# Side-chain swaps in a minibinder against a DUF6017 protein

The starting design was a helical minibinder of 75 residues, modelled against a DUF6017 domain-containing protein from Bacillota.

Target sequence: MAQESEDDKIRCDEMEQYSILEETVKQNIDYDVLLQSYPNEVQLVQGIYELIVETVAYTGKKLVIASNELPTEFVKNRFMKLNFMHIQYVISSMKKNTTEIKNIKKYLLAALYNAPATMQGYYQAAVNHDMQDW

Starting binder sequence: NTRRLIRKAKEYRAKAKEKAAKSKDGAKAQRLKALAKLIMRYIKRFEAKLANGEEDDDDEEEQMNLRMVMVMVKQ

Computed backbone of the complex, before any changes:
Amino acid sequence: MAQESEDDKIRCDEMEQYSILEETVKQNIDYDVLLQSYPNEVQLVQGIYELIVETVAYTGKKLVIASNELPTEFVKNRFMKLNFMHIQYVISSMKKNTTEIKNIKKYLLAALYNAPATMQGYYQAAVNHDMQDW
Amino acid sequence: NTRRLIRKAKEYRAKAKEKAAKSKDGAKAQRLKALAKLIMRYIKRFEAKLANGEEDDDDEEEQMNLRMVMVMVKQ
Repeated sequence: MAQESEDDKIRCDEMEQYSILEETVKQNIDYDVLLQSYPNEVQLVQGIYELIVETVAYTGKKLVIASNELPTEFVKNRFMKLNFMHIQYVISSMKKNTTEIKNIKKYLLAALYNAPATMQGYYQAAVNHDMQDW
Repeated sequence: NTRRLIRKAKEYRAKAKEKAAKSKDGAKAQRLKALAKLIMRYIKRFEAKLANGEEDDDDEEEQMNLRMVMVMVKQ
């Protein structure tokens, strides 16, 4: 009675794990609200979401971001911390960018990967100023 | 210091909800509501950590993140 394939069980488990990652990323970045927040950029919001899911679901040992080869687990951990604030920052930065983007996937990967550090640099002066009253 | 940050965060959450209600731009209103929601998530995390007496390196980064969200609401 060997009716069941171990490959079928592994495939089903991988699909379930992928669905869990999809829902987790949606909750982390507040995806449905992002769609409502950027009604004229739905394709961009969807593309960012799909790229984050693809990245956190990636099973290889190394990922290339901005021409740098990085350990996959380091990149995945960083992408799992992205939230609505980071996505808003990335979209705003793209809208201010007047140069032609020839490879949108590479651009977004770099922007998302760097967003936590770039945002801190961008906002540090405003935070310091506002903390005078806190 | 964390207690002062939580108090300020609650003020900015209320400001974000008020700005969202006054906004004539529906997309901007949704973004402000999302920022208010994010502030509340940070408040809950910090309140839980205070109740348990926990502190780690992520607290400093998360405090900066909360301060950045508050600046975003102000602007």

The binder touched the target with three helices. Helix 1 laid Arg4, Lys8 and Tyr12 against the target's Trp134. Helix 2 ran past target residues Asp30, Gln36 to Pro39, and Asn83 to Met85. Helix 3 presented mostly methionines and valines to the target's Met85 and its stretch from Met119 to Trp134.

All structures and binding effects described here are model predictions, and experiments might show otherwise. Each trial was compared with the reference, the best design up to that point, which was initially the starting design.

## Trial 1: L38F

L38F, in helix 2, was predicted to impair binding. Leucine had packed against the target's Asn83 and Met85, and phenylalanine additionally reached Phe84. The binder's Arg41 gained a salt bridge to target Asp30, but its Arg31 and Leu35 lost Phe84, and its Ala27 lost Ser37. The larger ring may have displaced its neighbours.

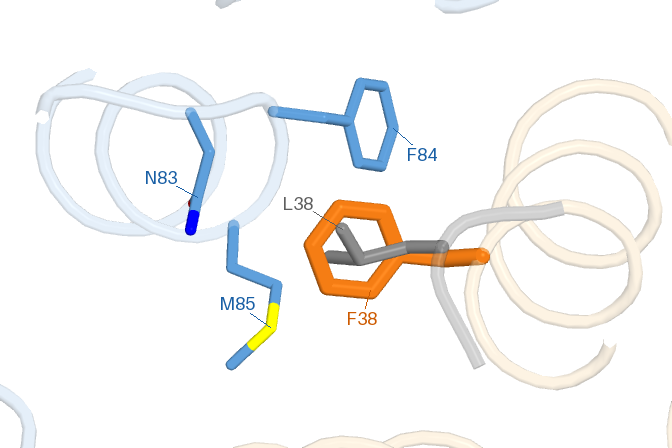
The L38F swap beside target Asn83, Phe84 and Met85, with the old side chain in gray, the new one in orange and target residues in blue. Throughout, dashed lines are the polar contacts of just the one model drawn; only those that persist from model to model count as bonds in the text.

## Trial 2: V69T

A predicted loss followed V69T in helix 3. Valine had rested on the target's Met85, which threonine only grazed. The two are similar in shape, so replacing a methyl group with a hydroxyl probably made a poorer partner for the nonpolar methionine.

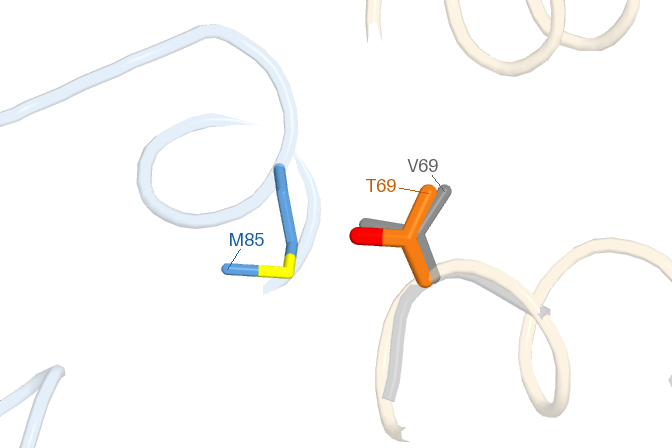
The V69T swap with target Met85.

## Trial 3: A34T

A34T was predicted to be severely damaging. Alanine in helix 2 had sat against the target's Phe84, whereas with threonine the complex could not be modelled reliably. There may have been too little room for a branched side chain.

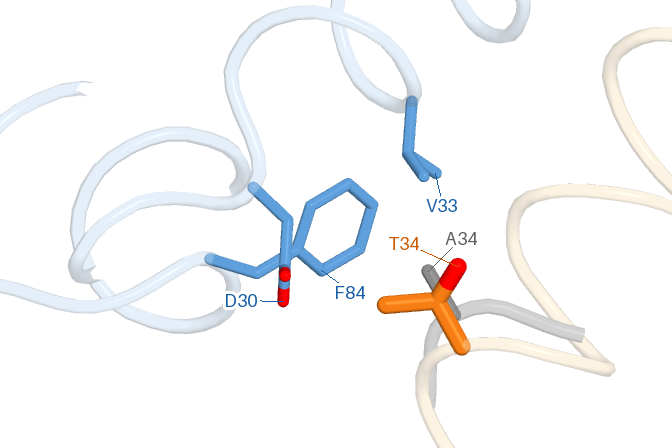
The A34T swap with target Asp30, Val33 and Phe84.

## Trial 4: L35E

Binding was predicted to suffer with L35E in helix 2. Leucine had covered the target's Phe84, but glutamate merely brushed Gln88. Although binder Arg41 paired with target Asp30, the binder's Ala27, Arg31 and Leu38 lost contact with Ser37, Phe84 and Asn83, respectively. A carboxylate was probably ill suited to this aromatic surface.

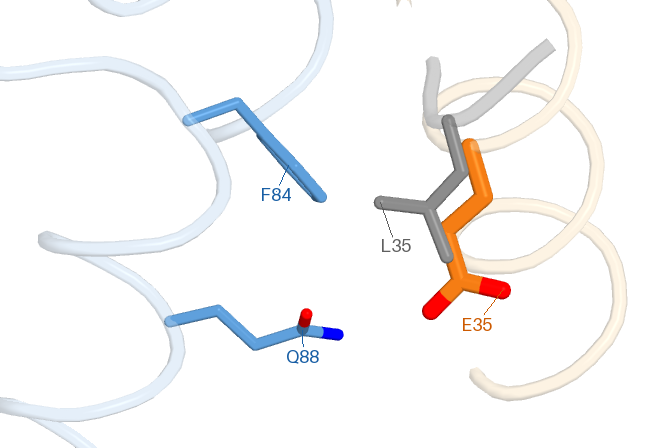
The L35E swap with target Phe84 and Gln88.

## Trial 5: K74R

K74R, near the end of helix 3, was predicted to improve binding and became part of the reference. Both lysine and arginine lay against the target's Asp130 and formed a salt bridge with it. The contacts therefore did not explain the gain, although arginine's flat guanidinium group can engage a carboxylate particularly well.

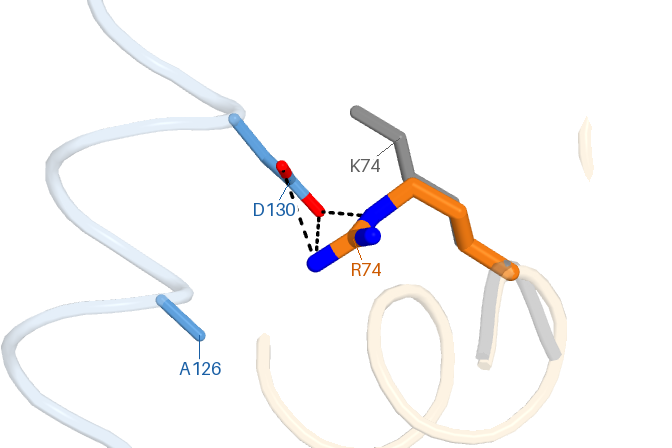
The K74R swap with target Ala126 and Asp130.

## Trial 6: R31Y

For R31Y in helix 2, the result was a predicted loss. Arginine had touched the target's Ser37 and Phe84, with its backbone hydrogen-bonded to Ser37. Tyrosine kept Phe84 and reached Gln88 but gave up Ser37. Binder Val71 gained target Asp130, while binder Ala27 left Pro39, suggesting a looser hold around the start of helix 2.

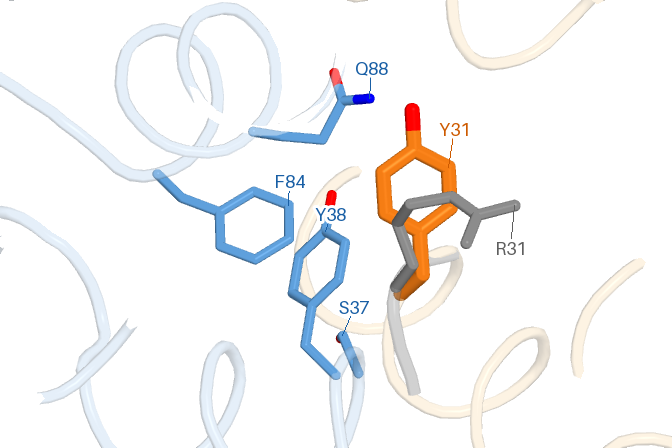
The R31Y swap with target Ser37, Tyr38, Phe84 and Gln88.

## Trial 7: V69E

V69E was predicted to impair binding greatly. Valine's contact with the target's Met85 gave way to a complex with no dependable placement of the binder. Together with the threonine result, this suggested that the position needed a nonpolar side chain, and that charge was especially costly.

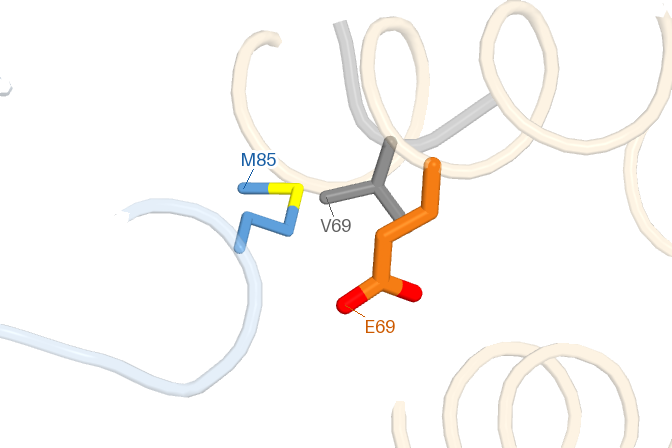
The V69E swap with target Met85.

## Trial 8: M70I

The helix 3 swap M70I was predicted to be damaging. Methionine had lain on the target's Trp134, while isoleucine made only glancing contact with Trp134 and Asp130. Although also hydrophobic, the shorter, branched side chain probably lacked the reach to cover the indole ring.

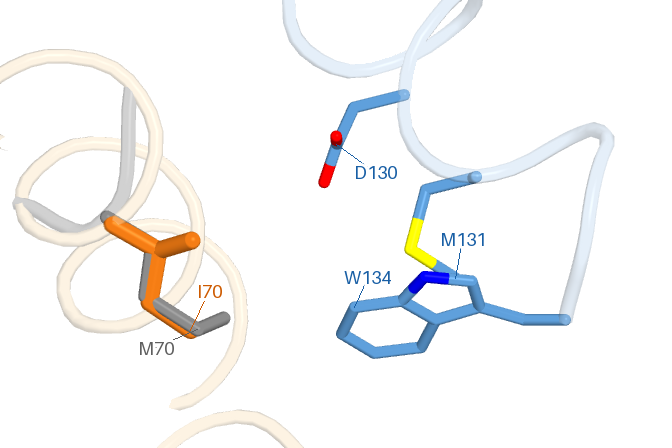
The M70I swap with target Asp130, Met131 and Trp134.

## Trial 9: Q30S

Q30S in helix 2 brought a predicted gain and joined K74R in the reference. Glutamine had simply leaned on the target's Gln36. Serine kept that contact, touched Ser37, and hydrogen-bonded to both Ser37 and the backbone of target Val33. Its short side chain apparently held a hydroxyl at a suitable distance from these polar groups.

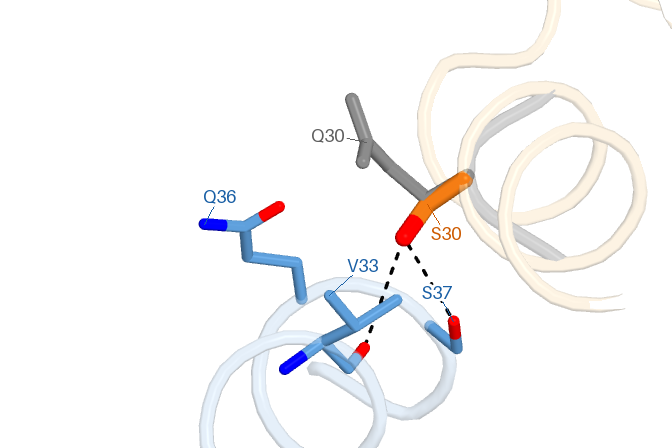
The Q30S swap with target Val33, Gln36 and Ser37.

## Trial 10: R31Y

Repeated on the updated reference, R31Y was again predicted to impair binding. Tyrosine retained its own backbone's hydrogen bond to target Ser37 and touched Phe84 and Gln88, but lacked arginine's bond to the Ser37 backbone and its packing on Ser37 and Tyr38. Binder Ser30 also lost its hydrogen bonds. New contacts from binder Ala34, Lys37 and Val71 apparently did not make up for the disrupted polar network.

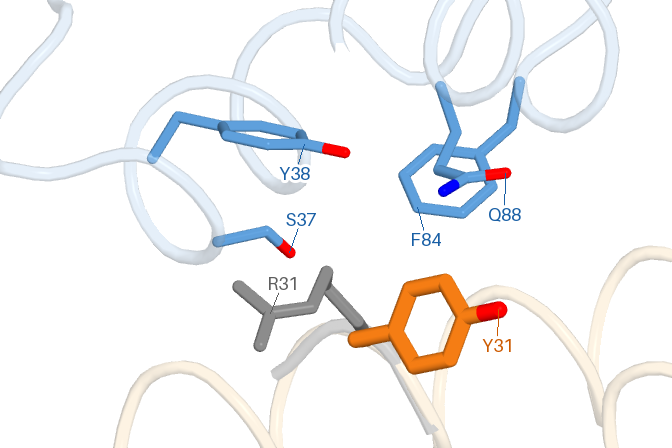
The repeated R31Y swap with target Ser37, Tyr38, Phe84 and Gln88.

## Trial 11: K8L

K8L in helix 1 gave a predicted loss. Lysine and leucine both rested against the target's Trp134, leaving no clear explanation in the contacts. Lysine's positive charge may have interacted favorably with the aromatic ring.

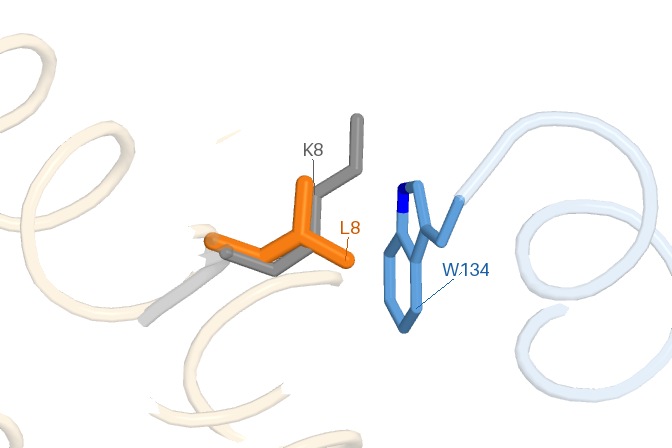
The K8L swap with target Trp134.

## Trial 12: A34I

A large predicted loss came with A34I. Isoleucine kept alanine's contact with target Phe84 and added Val33 and Ser37. However, binder Ser30 lost Gln36 and its hydrogen bond to the Val33 backbone, and binder Ala27 lost Pro39. The added bulk probably wedged helix 2 away, so touching more residues locally did not help.

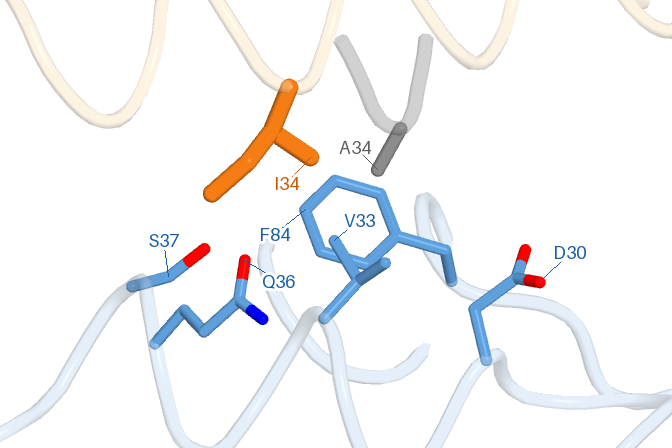
The A34I swap with target Asp30, Val33, Gln36, Ser37 and Phe84.

## Trial 13: R4M and K8D

Together, R4M and K8D in helix 1 were predicted to be damaging. Arg4 had packed on the target's Trp134 and hydrogen-bonded to its backbone, whereas methionine made no lasting contact. At position 8, aspartate scarcely reached the tryptophan that lysine had lain against. Removing positive charge here may have mattered, but the swaps' separate effects were unresolved.

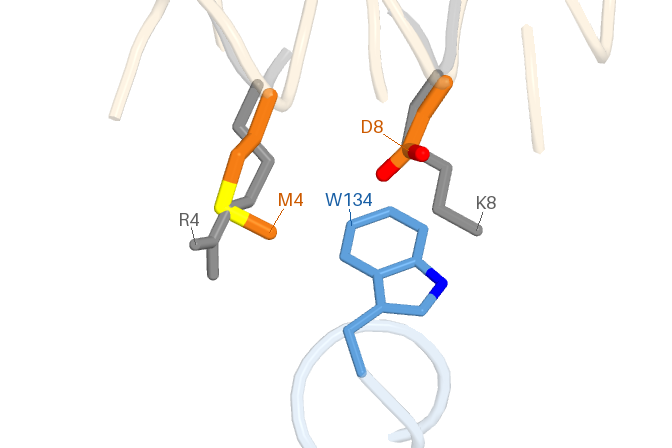
The R4M and K8D swaps with target Trp134.

## Trial 14: L5I and A34E

The pairing of L5I in helix 1 with A34E in helix 2 was predicted to impair binding severely. Leu5 had only skimmed the target's Trp134, and Ala34 had contacted Phe84. With both swapped, no reliable binding arrangement emerged. Crowding at position 34 would fit the earlier trials, although a contribution from L5I could not be excluded.

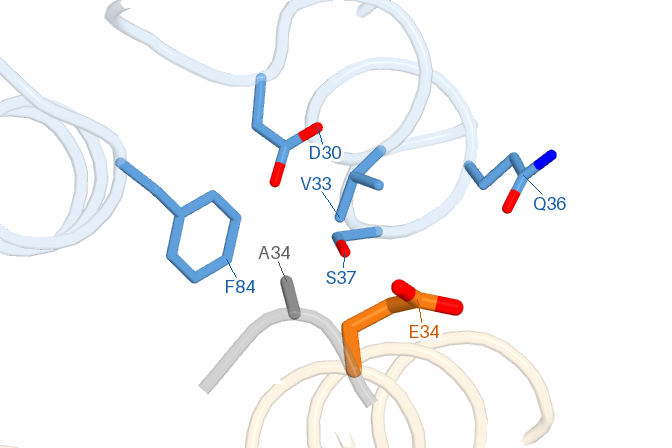
The A34E swap with target Asp30, Val33, Gln36, Ser37 and Phe84.

## Trial 15: S30N and M64L

Combining S30N in helix 2 with M64L in helix 3 produced a large predicted loss. Asparagine still touched target Gln36 and Ser37, but exchanged serine's hydrogen bonds to Val33 and Ser37 for one to the Gln36 backbone. Leucine kept methionine's contacts with target Gln120 and Val127 but missed Gln124. Either change, or both, could have been responsible.

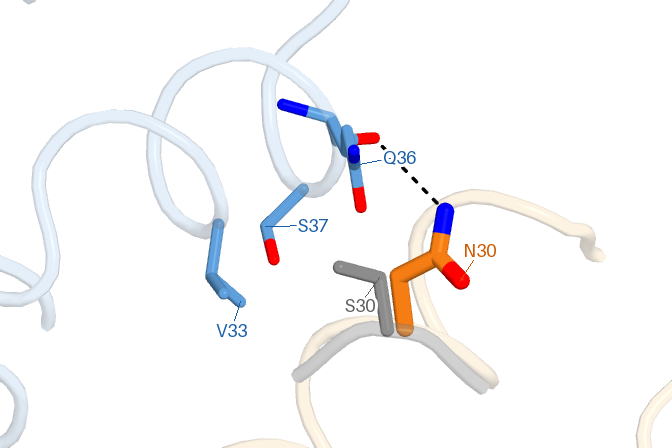
The S30N swap with target Val33, Gln36 and Ser37.

## Trial 16: A27R

A27R, early in helix 2, was predicted to weaken binding. Alanine had nestled against the target's Ser37 and Pro39, while arginine only brushed Asn40. Binder Ala34 gained Gln36 and Ser37, and binder Lys37 formed a salt bridge with Asp32, but binder Ser30 lost its hydrogen bonds and its Gln36 contact. The long side chain probably did not fit where alanine had sat.

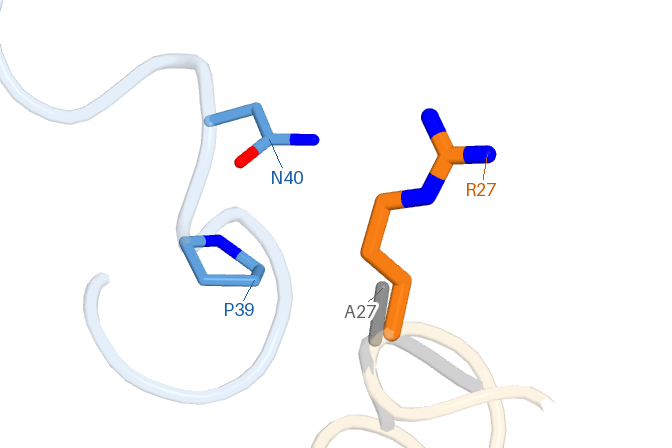
The A27R swap with target Pro39 and Asn40, showing the old binder superimposed on the new pose.

## Trial 17: A34G and M72L

A34G in helix 2 and M72L in helix 3 were jointly predicted to be advantageous, and both entered the reference. Glycine gave up alanine's contact with target Phe84 and lightly touched Val33, Gln36 and Ser37. Leucine kept methionine's packing on target Met85 and Tyr123 and added Gln88.

The binder also shifted. Its Ala27 left Ser37 and Pro39, its Ser30 reached Pro39 while losing the Val33 hydrogen bond, and its Lys37 formed a salt bridge with Asp32. Binder Arg31 came near the target's Lys95, a potentially repulsive pairing. Less bulk at position 34 may have let helix 2 resettle, but neither swap was tested alone.

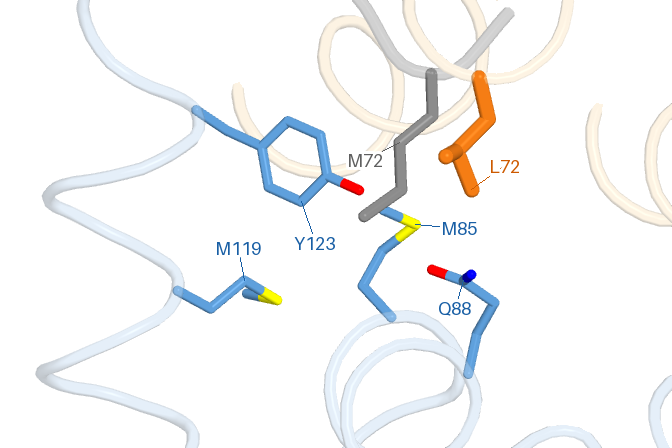
The M72L swap with target Met85, Gln88, Met119 and Tyr123.

## The resulting design and the target's preferences

The best design overall carried Q30S, A34G, M72L and K74R. It showed a large predicted gain over the start, and its interface was modelled with confidence.

Final binder sequence: NTRRLIRKAKEYRAKAKEKAAKSKDGAKASRLKGLAKLIMRYIKRFEAKLANGEEDDDDEEEQMNLRMVMVLVRQ

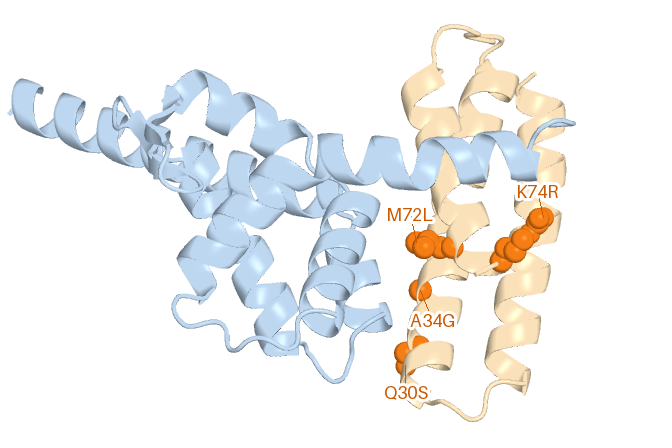
The final complex, with the target in pale blue, the binder in pale orange and side chains that differ from the start as orange spheres.

The predictions favored a nonpolar core. The binder's Met68, Val69, Val71 and Leu72 covered the target's Met85 and Tyr123 region, its Met64 and Arg67 lay on Val127, and its Leu35 and Leu38 covered Phe84. Target Trp134 was met by Lys8, Tyr12, Arg67 and Met70, with long, flexible side chains preferred at positions 8 and 70. Basic residues complemented the acidic rim: binder Arg74 paired with Asp130, Lys37 with Asp32, and Arg41 with Asp30 and Asp32. Several of these positions were never varied, so their role rested on modelled contacts alone.

Along binder helix 2, the predictions favored small residues, namely alanine at 27, serine at 30 and alanine or glycine at 34, with arginine preferred to tyrosine at 31. They argued against glutamate at 35, an aromatic ring at 38 and, most strongly, charge at 69, where even a hydroxyl was unfavorable, or anything larger than alanine at 34.